# Substitutions in a minibinder against Immunity protein 12

The target is Immunity protein 12 from Alloprevotella.

Target sequence: MEICVNLALGGDVAESADLSNVIFRLVIEMQKTLKAQFRDKCFDGLDRVKITMFVSGDVSEYSPQTGIISCRYYQKKKEVQSSCCISSDYWLAEPLLDGKQKFLLFLEQTFADLSALVEKKLKAARCDFDGEAFKESLSKSLMNLSSKEK

Starting binder sequence: GKKLDEPDLEMGKDILKFLKEYGPKMSEDKKADFFASFVLAQLGASQSIRKKIKEAMKKFFKKKGKDLSNLSDKELRELAKALEKKIKKLQ

Backbone model:
């Protein structure tokens, strides 16, 4: 199954070269781990997942703090397109490693929520969708990210 | 090369609904940031031109006498096409 992450940065993050570079590198590694986890897996009714990840400061002042903005299933294309919003405020804490850990914890919850929504949509479309295998693959991609010393 | 397709426009509507739900606490500049970043991401364009895309959005809003939170579906499609054209010129 094909999977990709697109990154969209809020102006406050985009104007910080150090912060945007850290987030950009993390997303590149996330793209690699996601592709590795899904490369040899097949899911009934689903050939592709596209995730647009918004990373911005001050989103922690709005509810929800993190989470899925959009998740849509295009049955003819066998494709899910989703977008989520994740706070960058965790990288403002010292040390930067602690901010990365907190960011990944929120992303773990966001990916758990995404897996539940994808399963719901595929089952509503009457696909024999293995939601547990999909959730496990997303979870493993994040575990591989957190195991790298960065 | 890439174009905004129907799924991109549908995600754009979902983003507007999100921004409308949290809009009283979020400035119009911040909302424009989110939407500009989204369009750039969907087209695979560099985020470095985001400020120029925001300026194009502000001109569109002035011409329509509206803001991002009160666009109709037709106006959202017009905005998306205008931004797509602007991004292609800047590449």
């Amino acid at each position: 199954m094909e999977i990709c992450v697109n990154l969209a940065l809020g102006g406050d993050v985009a104007e910080s070269a150090d912060l945007s570079n850290v987030i950009f590198r993390l997303v590149i590694e996330m793209q690699k781990t996601l592709k590795a986890q899904f490369r040899d897996k097949c899911f009934d009714g689903l050939d592709r997942v596209k995730i647009t990840m918004f990373v911005s400061g001050d989103v922690s002042e709005y509810s929800p703090q993190t989470g899925i903005i959009s998740c849509r299933y295009y049955q003819k294309k066998k494709e899910v397109q989703s977008s989520c919003c994740i706070s960058s405020d965790y990288w403002l804490a010292e040390p930067l490693l602690d901010g990365k850990q907190k960011f990944l914890l929120f992303l773990e919850q966001t990916f758990a929520d995404l897996s539940a929504l994808v399963e719901k949509k595929l089952k509503a479309a009457r696909c024999d969708f293995d939601g547990e295998a999909f959730k496990e693959s997303l979870s493993k991609s994040l575990m591989n990210l957190s195991s790298k010393e960065k | 090369g890439k174009k905004l397709d129907e799924p991109d426009l549908e995600m754009g509507k979902d983003i507007l609904k999100f921004l409308k739900e949290y809009g009283p606490k979020m400035s119009e500049d911040k909302k424009a940031d989110f939407f500009a970043s989204f369009v750039l991401a969907q087209l695979g364009a560099s985020q470095s031109i985001r400020k120029k895309i925001k300026e194009a959005m502000k001109k569109f809003f002035k011409k329509k006498g509206k803001d991002l939170s009160n666009l109709s579906d037709k106006e959202l499609r017009e905005l998306a096409k205008a931004l797509e054209k602007k991004i292609k010129k800047l590449q």

All structures and binding outcomes described here are computed predictions, not measurements.

## D14Y

Problem: Is predicted binding to the target worse or better with D14Y, in the binder's first helix?

Solution: Far worse. Binder Asp14 rests against target Ser70, hydrogen-bonds to it and forms a salt bridge with target Arg72. The variant cannot be placed reliably on the target, so its contacts are unknown. A bulky, neutral tyrosine probably cannot replace a small acid paired with arginine. The starting design remains the current lead.

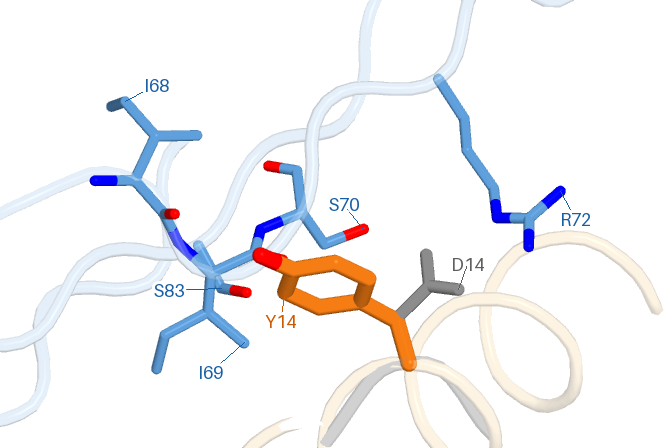
D14Y laid onto the earlier design's pose, with the old side chain gray, the new one orange and target residues, including Ser70 and Arg72, blue. Only one of the repeated predictions is pictured each time, with dashes for its possible hydrogen bonds; the text goes by what most predictions agree on, which may be fewer bonds.

## Q42M

Problem: What consequence does Q42M, in the binder's second helix, have for predicted binding?

Solution: Essentially none. Binder Gln42 hydrogen-bonds to target Thr52, whereas Met42 finds no lasting partner. Elsewhere, binder Met26 gains contact with target Val59. The hydrogen bond may be worth little, or the new contact may offset its loss. The substitution is not kept.

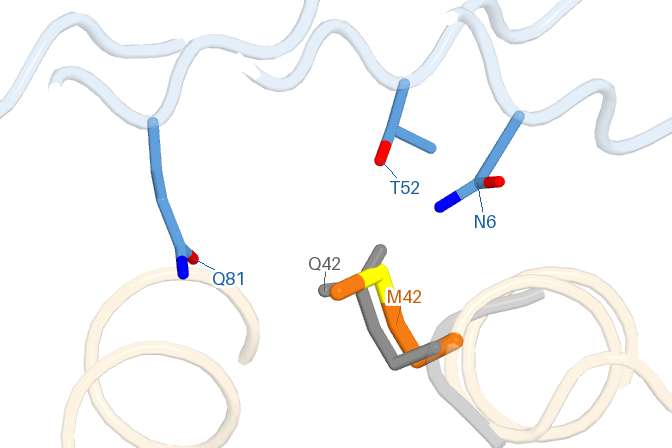
Q42M with target Asn6, Thr52 and Gln81.

## F34Y

Problem: Would you expect F34Y, in the binder's second helix, to destabilise the complex?

Solution: Yes, the complex is predicted to be less stable. Binder Phe34 sits among target Phe54, Ser56, Val59 and Cys85, a largely nonpolar patch. The tyrosine variant has no dependable bound arrangement. Its added hydroxyl may be crowded there, or buried without a suitable partner. Phe34 stays.

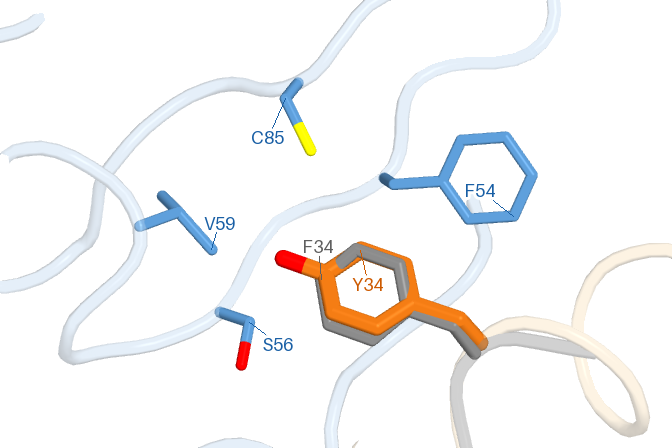
F34Y with target Phe54, Ser56, Val59 and Cys85.

## E84D

Problem: Is E84D, in the binder's fourth helix, expected to be affinity-enhancing or affinity-reducing?

Solution: It is expected to be enhancing. Neither Glu84 nor the shorter Asp84 keeps in contact with the target. Elsewhere, binder Ala41 comes to rest on target Ala8, and binder Phe34 loses touch with target Ser56. These shifts do not clearly explain the gain, which may be indirect. The E84D variant becomes the current lead.

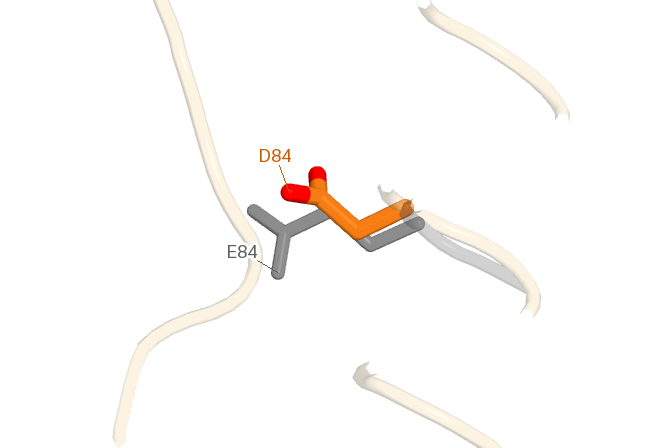
E84D, with no target residue near enough to be drawn.

## I15M

Problem: Is modelled binding worse or better with I15M, in the binder's first helix?

Solution: Worse. In the current lead, binder Ile15 lies against target Ile69. Met15 meets target Phe54 instead, and binder Phe34 regains target Ser56. Both side chains are hydrophobic, so the difference may lie in shape: flexible methionine could cost more to hold in place than branched isoleucine. Ile15 is retained.

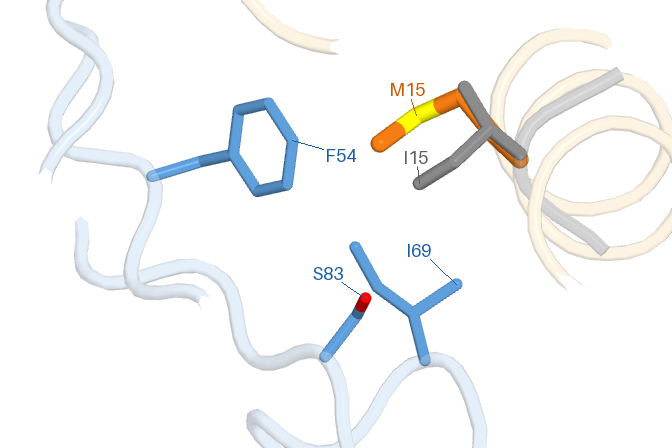
I15M with target Phe54, Ile69 and Ser83.

## E10D

Problem: What does E10D, in the binder's first helix, do to predicted binding?

Solution: Predicted binding becomes weaker. Binder Glu10 lies along target Arg72, forms a salt bridge with it and hydrogen-bonds to target Tyr74. Asp10 keeps the packing and the hydrogen bond but not the salt bridge. Binder Phe18 gains target Cys85, while binder Met11 loses target Ser82 and binder Arg50 loses its salt bridge to target Glu15. The shorter acid may reach its partners only at the expense of contacts elsewhere. The current lead is unchanged.

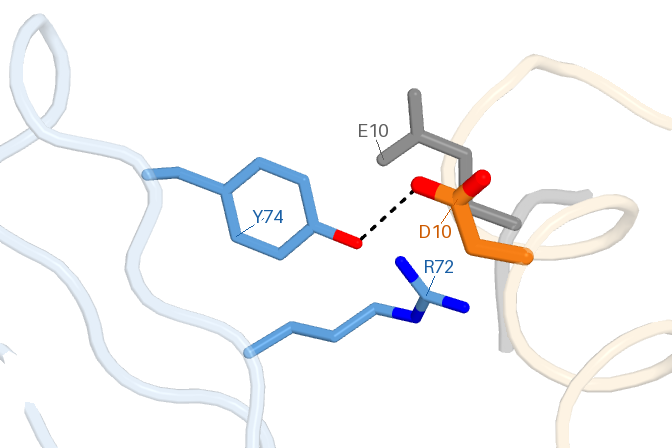
E10D with target Arg72 and Tyr74.

## A41L

Problem: Would you expect A41L, in the binder's second helix, to destabilise the complex?

Solution: Yes, and the predicted loss is large. The methyl group of binder Ala41 fits against target Ala8, and with leucine no convincing complex emerges. The helix probably passes too close to this target strand to admit a larger side chain. Ala41 stays.

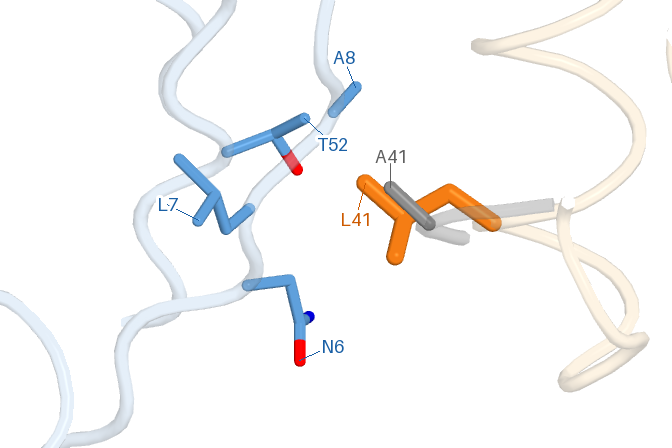
A41L with target Asn6, Leu7, Ala8 and Thr52.

## P7Q

Problem: Is P7Q, in the binder's first helix, expected to enhance or reduce affinity?

Solution: It is expected to do neither. Binder Pro7 leans on target Tyr74. Gln7 keeps that contact, touches target Lys77 and hydrogen-bonds to target Lys77 and Gln81. These extra bonds may only repay the cost of taking a flexible polar side chain away from water. The substitution is not carried forward.

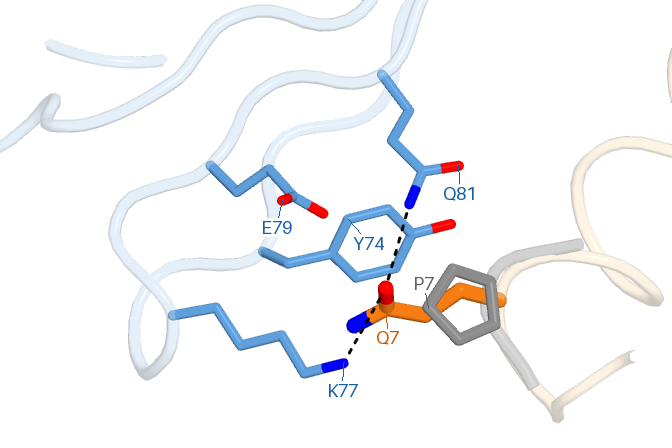
P7Q with target Tyr74, Lys77, Glu79 and Gln81.

## F34I

Problem: Is predicted binding worse or better with F34I, in the binder's second helix?

Solution: Worse. In the current lead, binder Phe34 touches target Phe54 and Val59, but Ile34 reaches only Phe54. Binder Phe18 also trades target Val59 for Cys85. Together with F34Y, this suggests that the site favors a side chain both large and wholly nonpolar. Phe34 is kept.

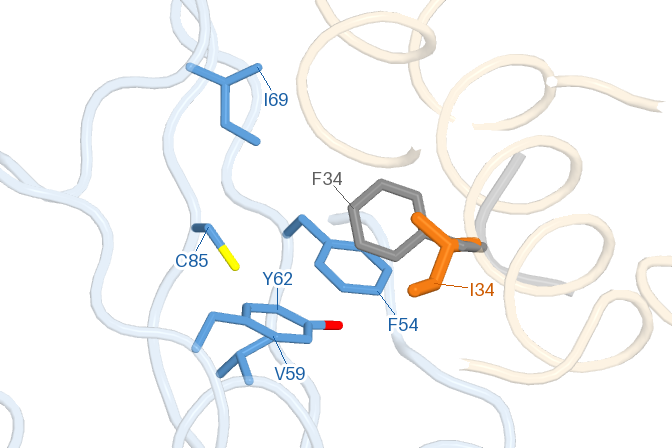
F34I with target Phe54, Val59, Tyr62, Ile69 and Cys85.

## D33L

Problem: What consequence does D33L, in the binder's second helix, have for binding?

Solution: Binding is predicted to become much weaker. Binder Asp33 hydrogen-bonds to the backbone of Gly11, in a target loop. The variant has no trustworthy placement on the target. A leucine side chain cannot accept that bond, and it probably suits this polar backbone poorly. Asp33 stays.

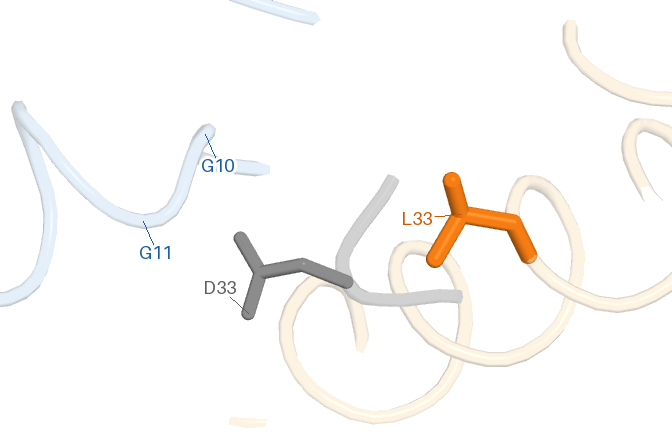
D33L laid onto the earlier design's pose, with target Gly10 and Gly11.

## K20A

Problem: Would you expect K20A, in the binder's first helix, to destabilise the complex?

Solution: No, the complex is predicted to be much more stable. Neither Lys20 nor Ala20 has a persistent target contact. Binder Lys30, however, recovers interactions seen in the starting design: a salt bridge with target Asp12 and hydrogen bonds to target Ser56 and the Gly57 backbone. Binder Met11, Ile15 and Phe18 lose touch with target Ser82, Ile69 and Val59, respectively.

Alanine favors helices and may steady the fold or adjust how it sits, though the contacts do not establish this. The K20A/E84D variant becomes the current lead.

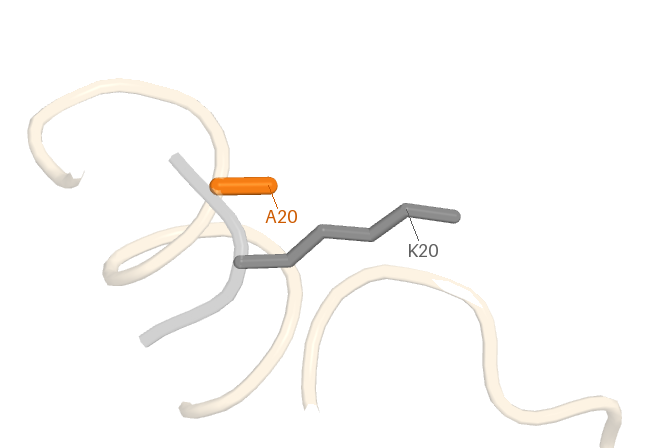
K20A, with no target residue close enough to be shown.

## P7V

Problem: Is P7V, in the binder's first helix, expected to be affinity-enhancing or affinity-reducing?

Solution: It is expected to be neither. Binder Val7 preserves proline's contact with target Tyr74 and also reaches target Gln81. Meanwhile, binder Met11 loses target Ser83, and binder Asp14 loses its hydrogen bond to target Ser70. As with glutamine, added local contact brings no net benefit, so the position appears tolerant. Pro7 remains.

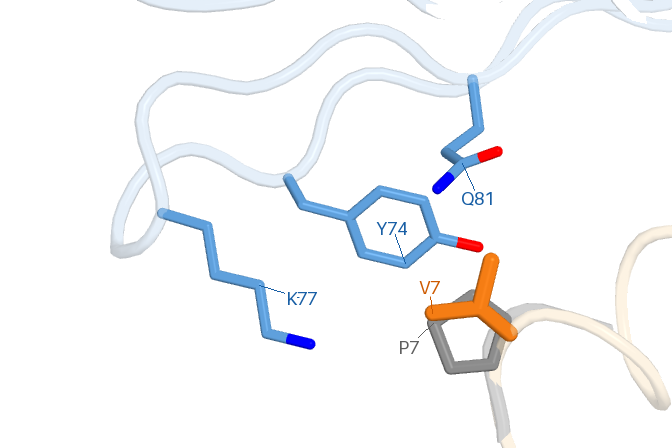
P7V with target Tyr74, Lys77 and Gln81.

## E10D in the K20A/E84D design

Problem: Is predicted binding worse or better with E10D now that the binder carries K20A?

Solution: Far worse. Here binder Glu10 lies against target Arg72 and Tyr74 and hydrogen-bonds to the tyrosine. Asp10 keeps that bond and the Arg72 contact, even gaining a salt bridge to the arginine, but no longer packs against Tyr74. Binder Lys30 also loses its salt bridge with target Asp12.

Aspartate thus fares worse whether the Arg72 salt bridge is lost or gained, which suggests that glutamate's length matters beyond its charge. Glu10 is retained.

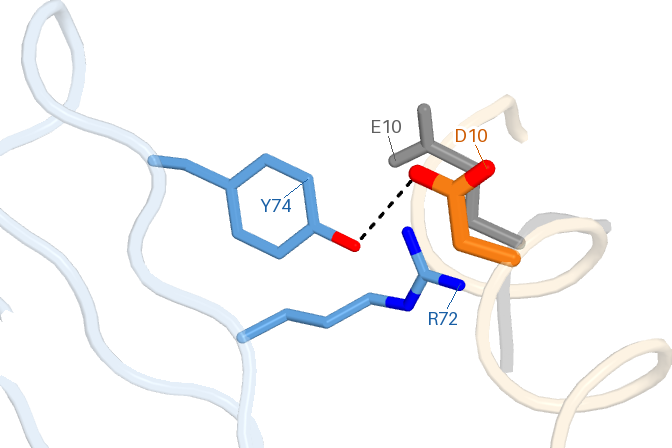
E10D beside target Arg72 and Tyr74.

## Y22F

Problem: What effect does Y22F, in the binder's first helix, have on binding?

Solution: Predicted binding is about the same. Binder Tyr22 and Phe22 both rest against target Tyr62, so the ring seems sufficient and the hydroxyl dispensable. The current lead stays as it is.

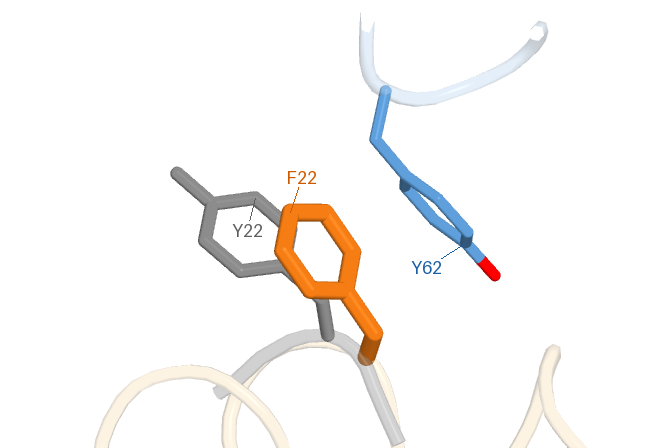
Y22F with target Tyr62.

## S37A

Problem: Would you expect S37A, in the binder's second helix, to destabilise the complex?

Solution: Yes, the modelled complex is greatly destabilised. Binder Ser37 nestles against target Ala8 and Phe54 and hydrogen-bonds to the backbone of target Leu9. Ala37 keeps only the Ala8 contact. The binder's Ala41 backbone and Gln42 also lose hydrogen bonds to target Asn6, and binder Gln47 leaves target Ala14, although binder Met11 gains target Ser82. The serine hydroxyl probably aligns this helix along the target strand. The substitution is not kept.

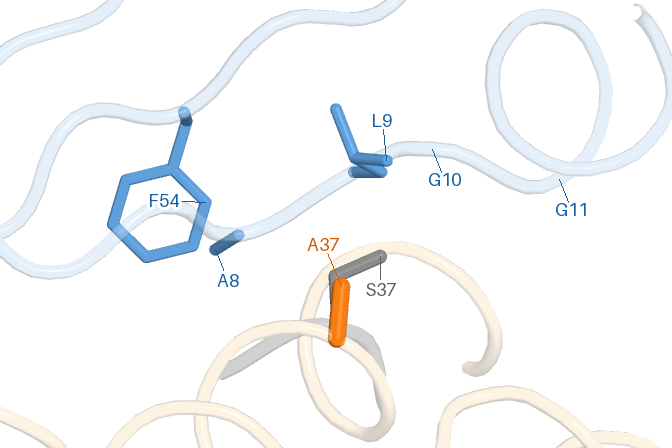
S37A with target Ala8, Leu9, Gly10, Gly11 and Phe54.

## The resulting design and what the target favors

The best design overall is K20A/E84D, which has a confidently modelled interface and is predicted to bind far better than the start.

Final binder sequence: GKKLDEPDLEMGKDILKFLAEYGPKMSEDKKADFFASFVLAQLGASQSIRKKIKEAMKKFFKKKGKDLSNLSDKELRELAKALDKKIKKLQ

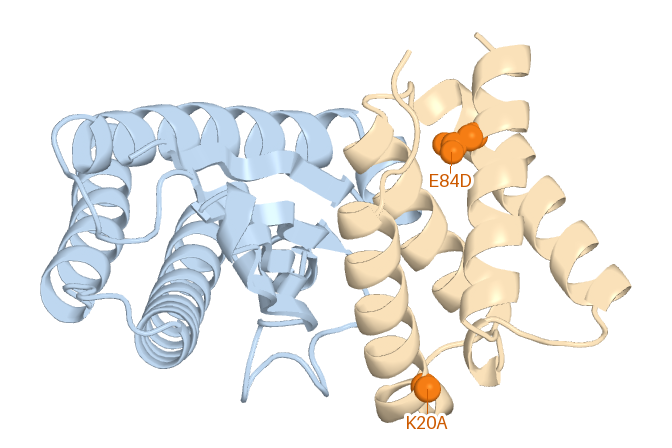
The whole final complex, with the target pale blue, the binder pale orange and the side chains changed by K20A/E84D as orange spheres.

The predictions favor an interface carried mainly by the binder's first two helices. In the first, they favor acids facing target Arg72: Glu10, long enough to lie against target Tyr74 as well, and Asp14, bonded to target Ser70. Binder position 15 does better with isoleucine than methionine, while positions 7 and 22 tolerate the substitutions tried.

In the second helix, they favor binder Asp33 and Ser37 for hydrogen bonds to the target backbone, Phe34 for the nonpolar patch around target Phe54, and a small Ala41 against target Ala8. A salt bridge from binder Lys30 to target Asp12 accompanies the best design, though no variant tests it directly.

Both predicted gains come from binder positions 20 and 84, outside the contact surface, so such sites are worth exploring. At the interface, the predictions argue against shortening binder Glu10, putting bulky side chains at positions 14 or 41, replacing Phe34 with a smaller or more polar residue, and removing the polar groups that meet the target backbone.